Client: The target is ribosomal protein S18 acetylase RimI, from Actinomycetes.

Target sequence: MAIEIRESTSADIAELAKLRWRDHFERRLEPDEGLGDYVRGFTAWWERRDDFLAAVAVDGQRVVGMGFLALAGRVPVPGAMDRRTGDIQSVYVQPEFRNQGVGSMVVRTLVDLGRERGCSRVTVHSGSRAVPVYERAGFQHHPQLMVHPLTD

Starting binder: ESIRDVAAKEPNSPETKRLEQQLIRLGLKLMDPAERHGFPDDAELDRALDEAFAGLRAQRAAAGQPETPLSEAMDRAARAYFRKELKELQAL

The predicted pose of the binder on its target:
């Protein structure tokens, strides 16, 4: 069955929360917050804001992957008062669907959503193993994007 | 006793790390929202959990990994944890 990628709707909020919790569980057995409490907190957090978009990967009616795009305003320049950028966060694909291009498709959809919402660029802070996903989606290494770590 | 408490008894041992990774993989399979079907009652939930952990023990045996007091304690803690989280997942 073909995997479809689309922007999330309000009907997807609980599934996004479940996948985000699952992503964290995959890295840390026994997360500090239980699934039910997390889903409730995530739903409330999502509903209070308008500065995030999400994409979902769907196999039939099952959400098997996701990713988020954080939107941030930029200081205006003469002639362009509405400037913004996007930052990709928390791209996750269920283990059984990995290495099939789903992650790259989610990333491409997030880039398209950012373009539609007026982003001049989209950035990501990738883990080393995920760099090829972003390169395949057209991301470029940009040495002038610098990071000052605030935590060890 | 939580999984964390059991693991803390030998926190940096290769066995503890291996057991944690095995339990993460099992938990991901059990709590897969894409394949979640629900359980009609507690007896069916408990049978599914017993089958899952029996499968893990068989996998360890096939890999030449004997059960130990640590693996048994980790599995008991994990079973209780997965049972709790599966009931939460069904309620959502």
């Amino acid at each position: 069955m073909a995997i479809e990628i689309r922007e999330s709707t309000s009907a997807d909020i609980a599934e996004l929360a479940k996948l985000r919790w699952r992503d964290h569980f995959e890295r840390r057995l026994e997360p500090d917050e239980g699934l039910g409490d997390y889903v409730r907190g995530f739903t409330a957090w999502w509903e209070r804001r308008d500065d995030f978009l999400a994409a979902v990967a769907v196999d039939g009616q099952r959400v098997v992957g996701m990713g988020f795009l954080a939107l941030a305003g930029r200081v205006p320049v003469p002639g362009a008062m509405d400037r913004r950028t996007g930052d990709i966060q928390s791209v996750y694909v269920q283990p059984e669907f990995r290495n099939q291009g789903v992650g790259s498709m989610v990333v491409r959809t997030l880039v398209d959503l950012g373009r539609e919402r007026g982003c001049s660029r989209v950035t990501v802070h990738s883990g080393s193993r995920a760099v090829p996903v972003y390169e395949r989606a057209g991301f470029q290494h940009h040495p002038q994007l610098m990071v000052h770590p605030l935590t060890d | 006793e939580s999984i964390r408490d059991v693991a803390a008894k030998e926190p940096n041992s290769p066995e503890t790390k291996r057991l944690e990774q095995q339990l993460i993989r099992l938990g991901l399979k059990l709590m897969d929202p894409a394949e979640r079907h629900g359980f009609p009652d507690d007896a069916e939930l408990d049978r599914a959990l017993d089958e899952a952990f029996a499968g893990l023990r068989a996998q360890r045996a096939a890999a030449g990994q004997p059960e130990t007091p640590l693996s048994e304690a980790m599995d008991r803690a994990a079973r209780a944890y997965f049972r709790k989280e599966l009931k939460e997942l069904q309620a959502l």

Consultant: Every structure and binding outcome here is a computed prediction, not a measurement.

Client: What would you expect from changing the binder's R to N at position 4, G to F at position 27 and A to Q at position 34?

Consultant: Expect much weaker binding. In the starting binder, R4 in helix 1 forms a salt bridge with target D32 and backbone hydrogen bonds with target E30. In helix 2, G27 grazes target F25 and A34 rests against target R62. The variant has no reliable pose. Asparagine cannot keep the salt bridge, which may matter, but no substitution can be blamed alone. The starting binder remains the parent sequence, the one we build on.

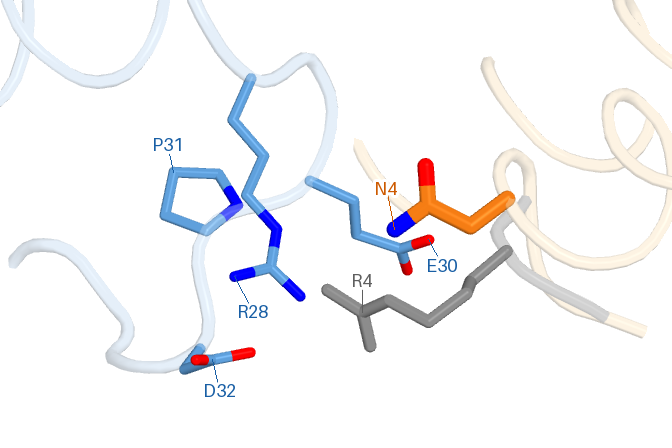
R to N at position 4 beside target R28, E30, P31 and D32, with the old side chain gray, the new one orange and target residues blue. Each close-up shows one of several predicted models, with close polar atoms joined by dashes; the description keeps to bonds found in a majority of the models.

Client: Does G to F at position 27 alone weaken or strengthen the grip?

Consultant: It strengthens the predicted grip. Glycine has no side chain to offer, while phenylalanine lies against target W21 and F25, probably burying their aromatic surfaces. Nearby contacts shift: binder L28 leaves target F25 as binder I24 reaches it, and binder D32 gains a salt bridge with target R62. F27 joins the parent sequence.

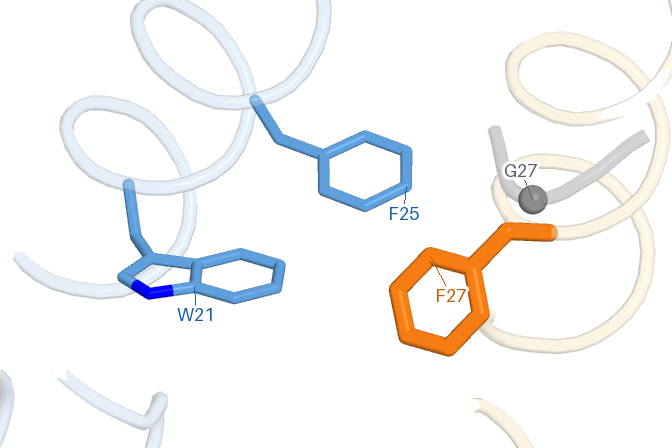
G to F at position 27, with target W21 and F25.

Client: Hypothetically, would I to E at position 3, F to D at position 27 and L to M at position 28 make binding worse or better?

Consultant: Far worse, by prediction, with no dependable pose. In the parent sequence, I3 touches target L29 and E30, F27 covers target W21 and F25, and L28 meets target R22 and E26. Carboxylates probably suit these largely nonpolar contacts poorly, and binder E3 could repel target E30. None of these substitutions is kept.

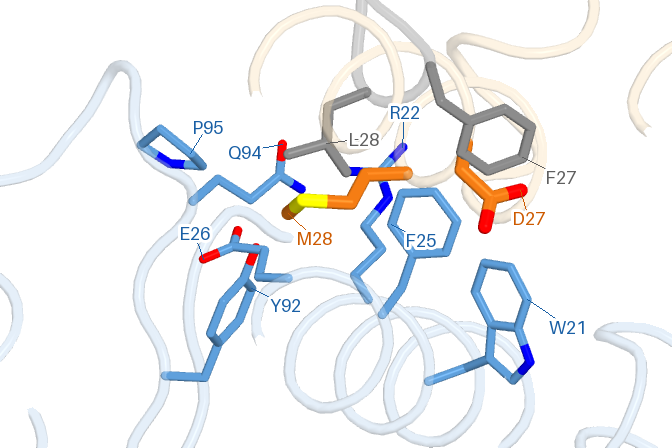
L to M at position 28 and F to D at position 27, laid onto the earlier design's pose near target W21, R22, F25 and E26.

Client: Is it true that E to Q at position 85 would leave binding unaffected?

Consultant: No, predicted binding drops. Binder E85, in helix 4, touches target G34 and hydrogen bonds to the backbone of target L35. Glutamine keeps that bond but loses the G34 contact, and binder E88 loses a salt bridge with target R40, though other polar contacts appear. A charged carboxylate may be the better partner for this backbone. E85 stays.

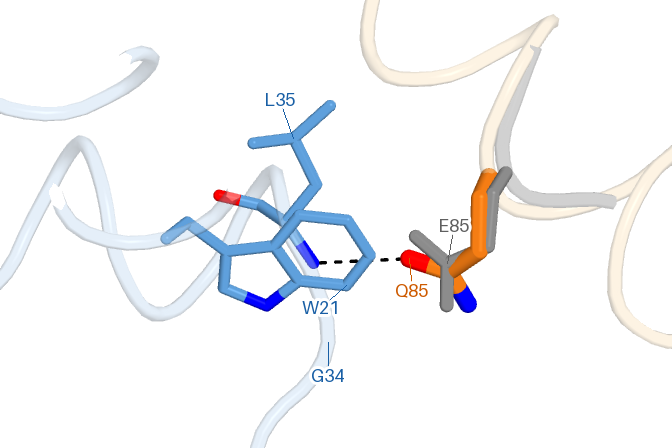
E to Q at position 85, with target W21, G34 and L35.

Client: Does I to R at position 24 do anything to binding at all?

Consultant: Yes, it greatly weakens modelled binding. Binder I24, in helix 2, sits against target F25, E26 and L29, and with arginine no credible pose emerges. In this parent sequence, the interface may depend on that compact hydrophobic contact. The substitution is set aside.

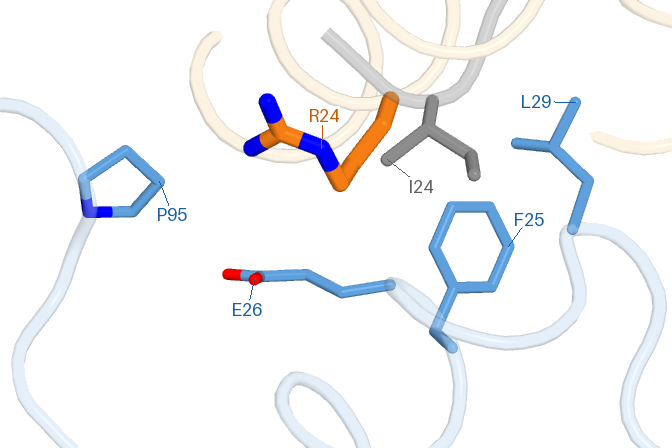
I to R at position 24, with target F25, E26, L29 and P95.

Client: How does the variant with F to Y at position 27 stack up against the parent sequence?

Consultant: Far behind it in predicted binding. Tyrosine adds only a hydroxyl to the ring that meets target W21 and F25. That polar group may be hard to accommodate there, although no trustworthy pose is available to show it. F27 stays.

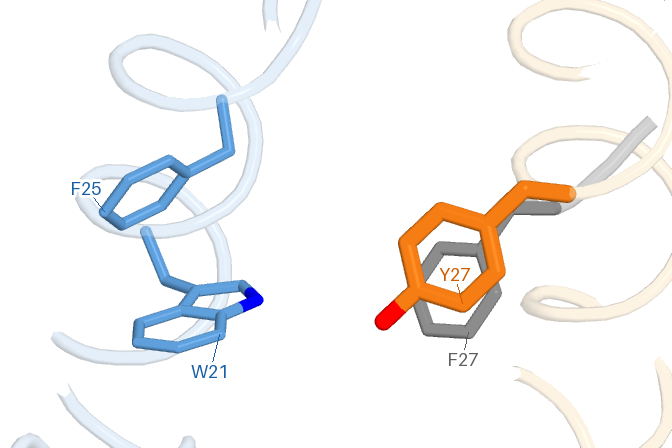
F to Y at position 27, with target W21 and F25.

Client: What would you expect from I to R at position 24, M to W at position 31 and R to L at position 79?

Consultant: Expect stronger binding, probably. In helix 2, binder M31 touches target R22, whereas W31 spreads across target K18, W21, R22 and L35. Binder R24 gives up target L29 but keeps F25 and E26, hydrogen bonding to the latter's backbone. Position 79, in helix 4, has no steady target contact either way. Since R24 alone fares badly, the broad tryptophan ring is a plausible source of the gain, but this variant does not isolate it. All three enter the parent sequence.

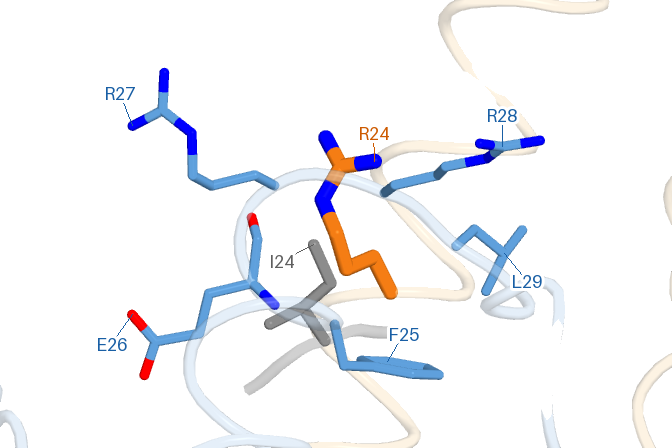
I to R at position 24, with target F25, E26, R27, R28 and L29.

Client: Do E to F at position 20, L to W at position 23 and F to W at position 27 weaken or strengthen the grip?

Consultant: They weaken the predicted grip sharply, leaving no reliable pose. Binder E20 and L23 both touch target L29, and F27 already meets target W21 and F25. Larger rings along this face of helix 2 may overcrowd it. The parent sequence is unchanged.

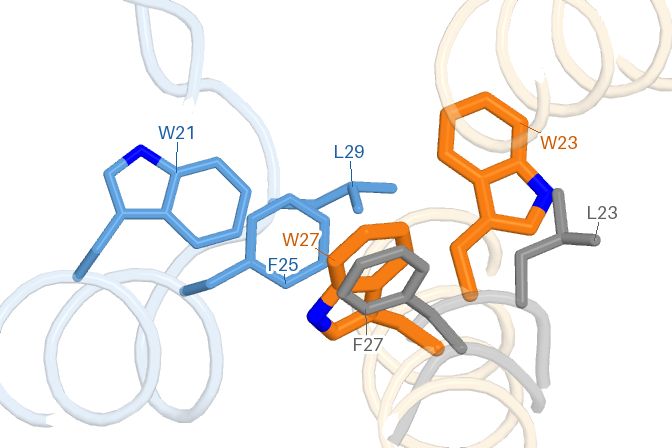
F to W at position 27 and L to W at position 23, with target W21, F25 and L29.

Client: Would P to Y at position 33, P to K at position 40 and Q to M at position 90 make binding worse or better?

Consultant: Better, by prediction. These positions lie in helix 2, a loop and helix 4, respectively, and none holds a steady target contact before or after. Binder D32 and R36 even lose their contacts with target R62, so the contacts do not explain the gain. Removing a helical proline might steady the binder, but that is conjecture. All three are carried forward.

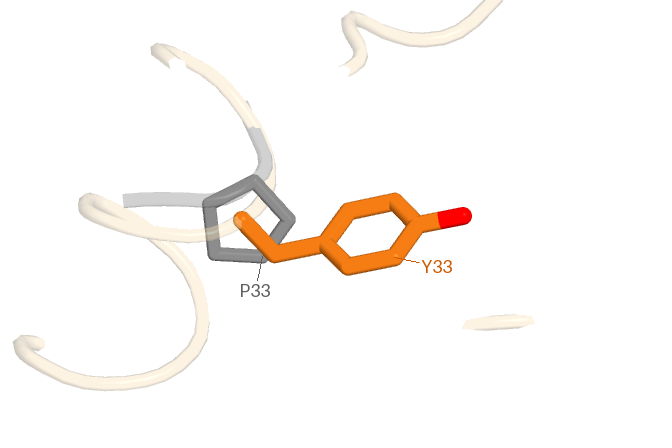
P to Y at position 33, with no target residue near enough to draw.

Client: Is it true that S to N at position 2, R to F at position 24 and E to F at position 88 would leave binding unaffected?

Consultant: No, computed binding drops steeply. Binder N2, in the opening loop, meets target E30 more fully than serine does. F24 touches target F25 and E26 just as arginine does, and F88, in helix 4, keeps glutamate's contact with target G36. Such similar contacts leave the loss unexplained. The parent sequence stands.

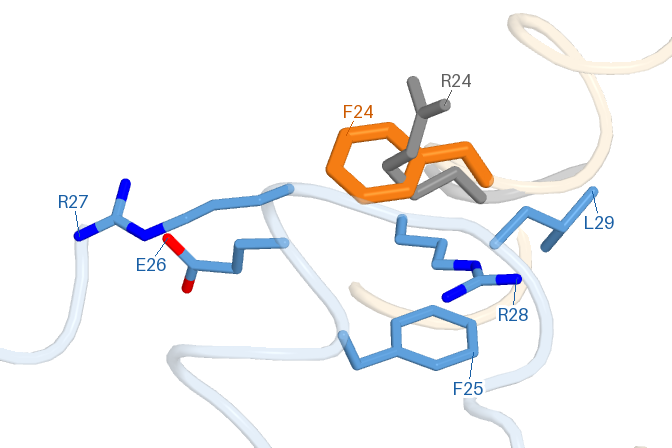
R to F at position 24, with target F25, E26, R27, R28 and L29.

Client: Do L to M at position 28, E to R at position 35 and E to W at position 88 do anything to binding?

Consultant: Yes, they weaken it in the prediction. Binder M28 keeps leucine's contacts with target R22, F25 and E26. At binder position 35, in helix 2, arginine trades a salt bridge with target K18 for one with target E15, and adds hydrogen bonds to target Q94 and the V63 backbone. Binder W88 reaches target L35, but binder L92 stops packing against target K18 and L35. That loss may outweigh the new contacts. None is kept.

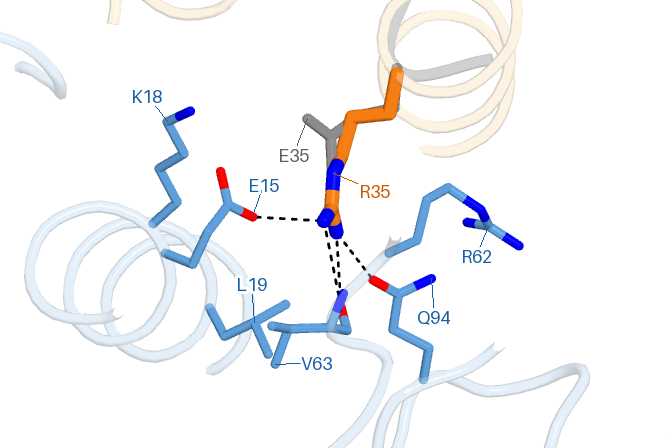
E to R at position 35, with target E15, K18, V63 and Q94.

Client: How does the variant with S to K at position 2, F to I at position 27 and Y to K at position 81 compare with the parent sequence?

Consultant: Far behind it in modelled binding. Binder K2 gains contact with target E30, but I27 no longer reaches target W21, and K81, in helix 4, loses tyrosine's contact with target F25. Binder R24 and L28 also leave F25, though binder F82 reaches it. Thinner cover over the target's aromatic pair is a likely cause. The variant is dropped.

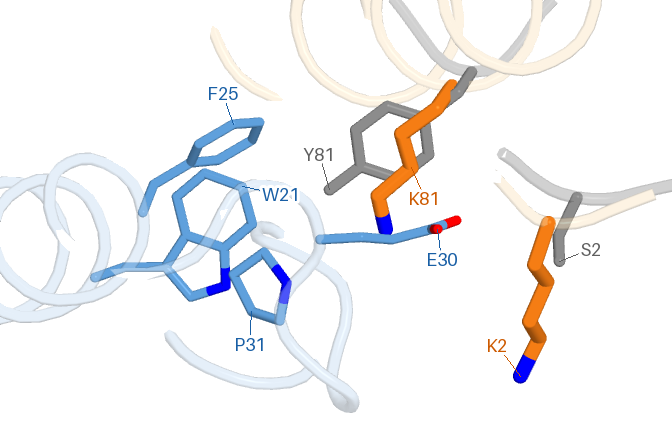
Y to K at position 81 and S to K at position 2, with target W21, F25, E30 and P31.

Client: What would you expect from W to D at position 31?

Consultant: Expect much weaker binding. Binder W31 spans target K18, W21, R22 and L35, while aspartate yields no convincing pose. Despite the positive target residues nearby, a small acid apparently cannot replace a broad ring. W31 stays.

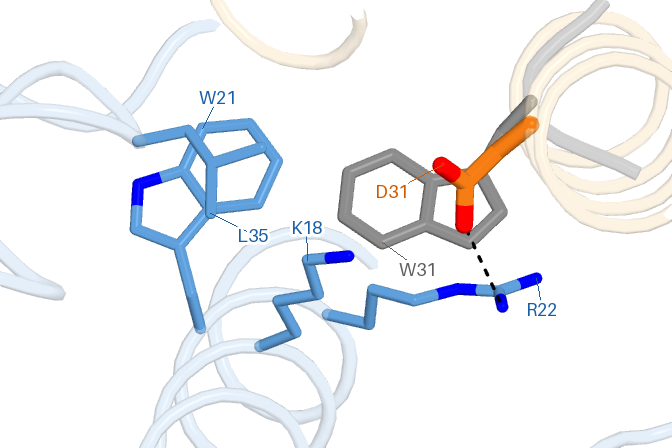
W to D at position 31, with target K18, W21, R22 and L35.

Client: Does L to I at position 89 weaken or strengthen the grip?

Consultant: It weakens the predicted grip greatly. Binder L89, in helix 4, touches target K18 and L35, while isoleucine reaches only L35. The two are the same size, but isoleucine branches nearer the backbone, so shape probably matters here. L89 stays.

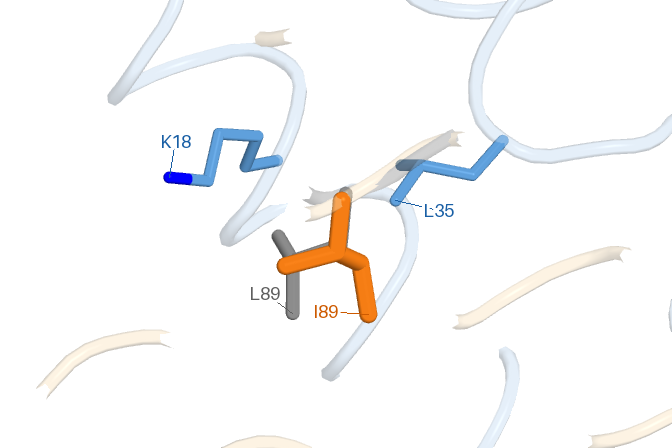
L to I at position 89, with target K18 and L35.

Client: Would V to R at position 6, Q to R at position 21 and R to I at position 24 make binding worse or better?

Consultant: Neither, as predicted binding is about the same. Binder positions 6 and 21, in helices 1 and 2, make no lasting target contact before or after. I24 regains target L29, while binder L28 loses target F25. With W31 present, either isoleucine or arginine seems workable at position 24. The parent sequence is retained.

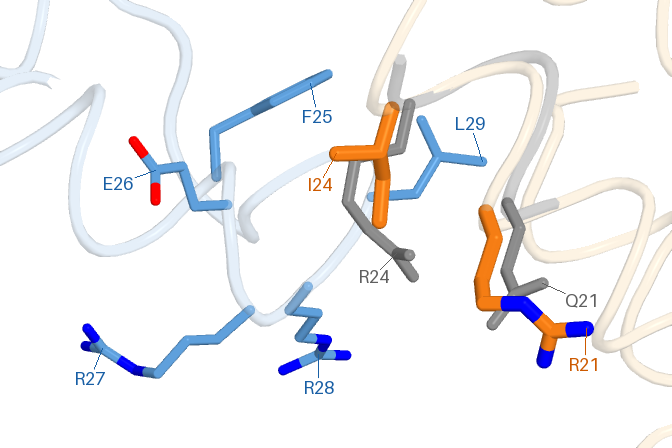
R to I at position 24 and Q to R at position 21, with target F25, E26, R27, R28 and L29.

Client: Is it true that L to I at position 23, F to Y at position 27 and L to F at position 92 would leave binding unaffected?

Consultant: No, predicted binding falls a long way. Binder I23 meets target L29 more fully than leucine does, and Y27 still lies against target W21 and F25. At the binder's tip, F92 keeps target K18 and V39 but exchanges L35 for G36. Tyrosine is suspect because it also fares badly alone, though losing L35 may contribute. None is kept.

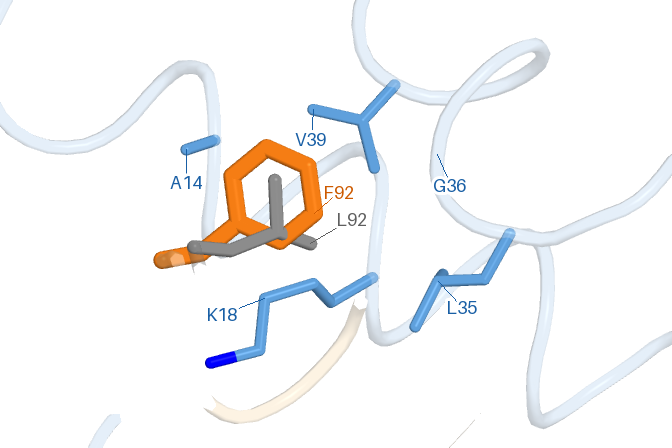
L to F at position 92, with target A14, K18, L35, G36 and V39.

Client: Which design comes out best overall?

Consultant: The current parent sequence, predicted to bind far better than the start, with a confidently modelled interface. It carries R24, F27, W31, Y33, K40, L79 and M90.

Final binder: ESIRDVAAKEPNSPETKRLEQQLRRLFLKLWDYAERHGFKDDAELDRALDEAFAGLRAQRAAAGQPETPLSEAMDRAALAYFRKELKELMAL

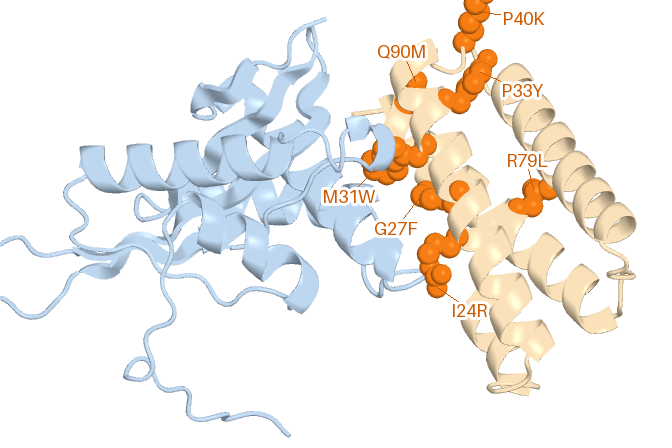
The whole final complex, with the target pale blue, the binder pale orange and side chains that differ from the start as orange spheres.

Client: What does this target want from a binder?

Consultant: The predictions favor well-fitted nonpolar cover over target W21, F25 and L35. On binder helix 2, that means phenylalanine at 27 and tryptophan at 31, supported by L28 and by arginine or isoleucine at 24, depending on the surrounding sequence. From helix 4 onward, they favor glutamate at 85 for the target's L35 backbone and leucine at 89, with Y81 and L92 retained on less direct evidence.

Around that core, binder I3 and R4 hold the target loop from L29 to D32, while binder D32, E35 and R36 form salt bridges with target R22, K18 and E96, respectively.

The predictions argue against tyrosine at 27, aspartate at 31, glutamine at 85 and isoleucine at 89. Variants adding large rings at 20, 23, 24, 88 or 92 also lose ground, though always alongside other substitutions. Extra bulk or extra contacts alone do not ensure better predicted binding.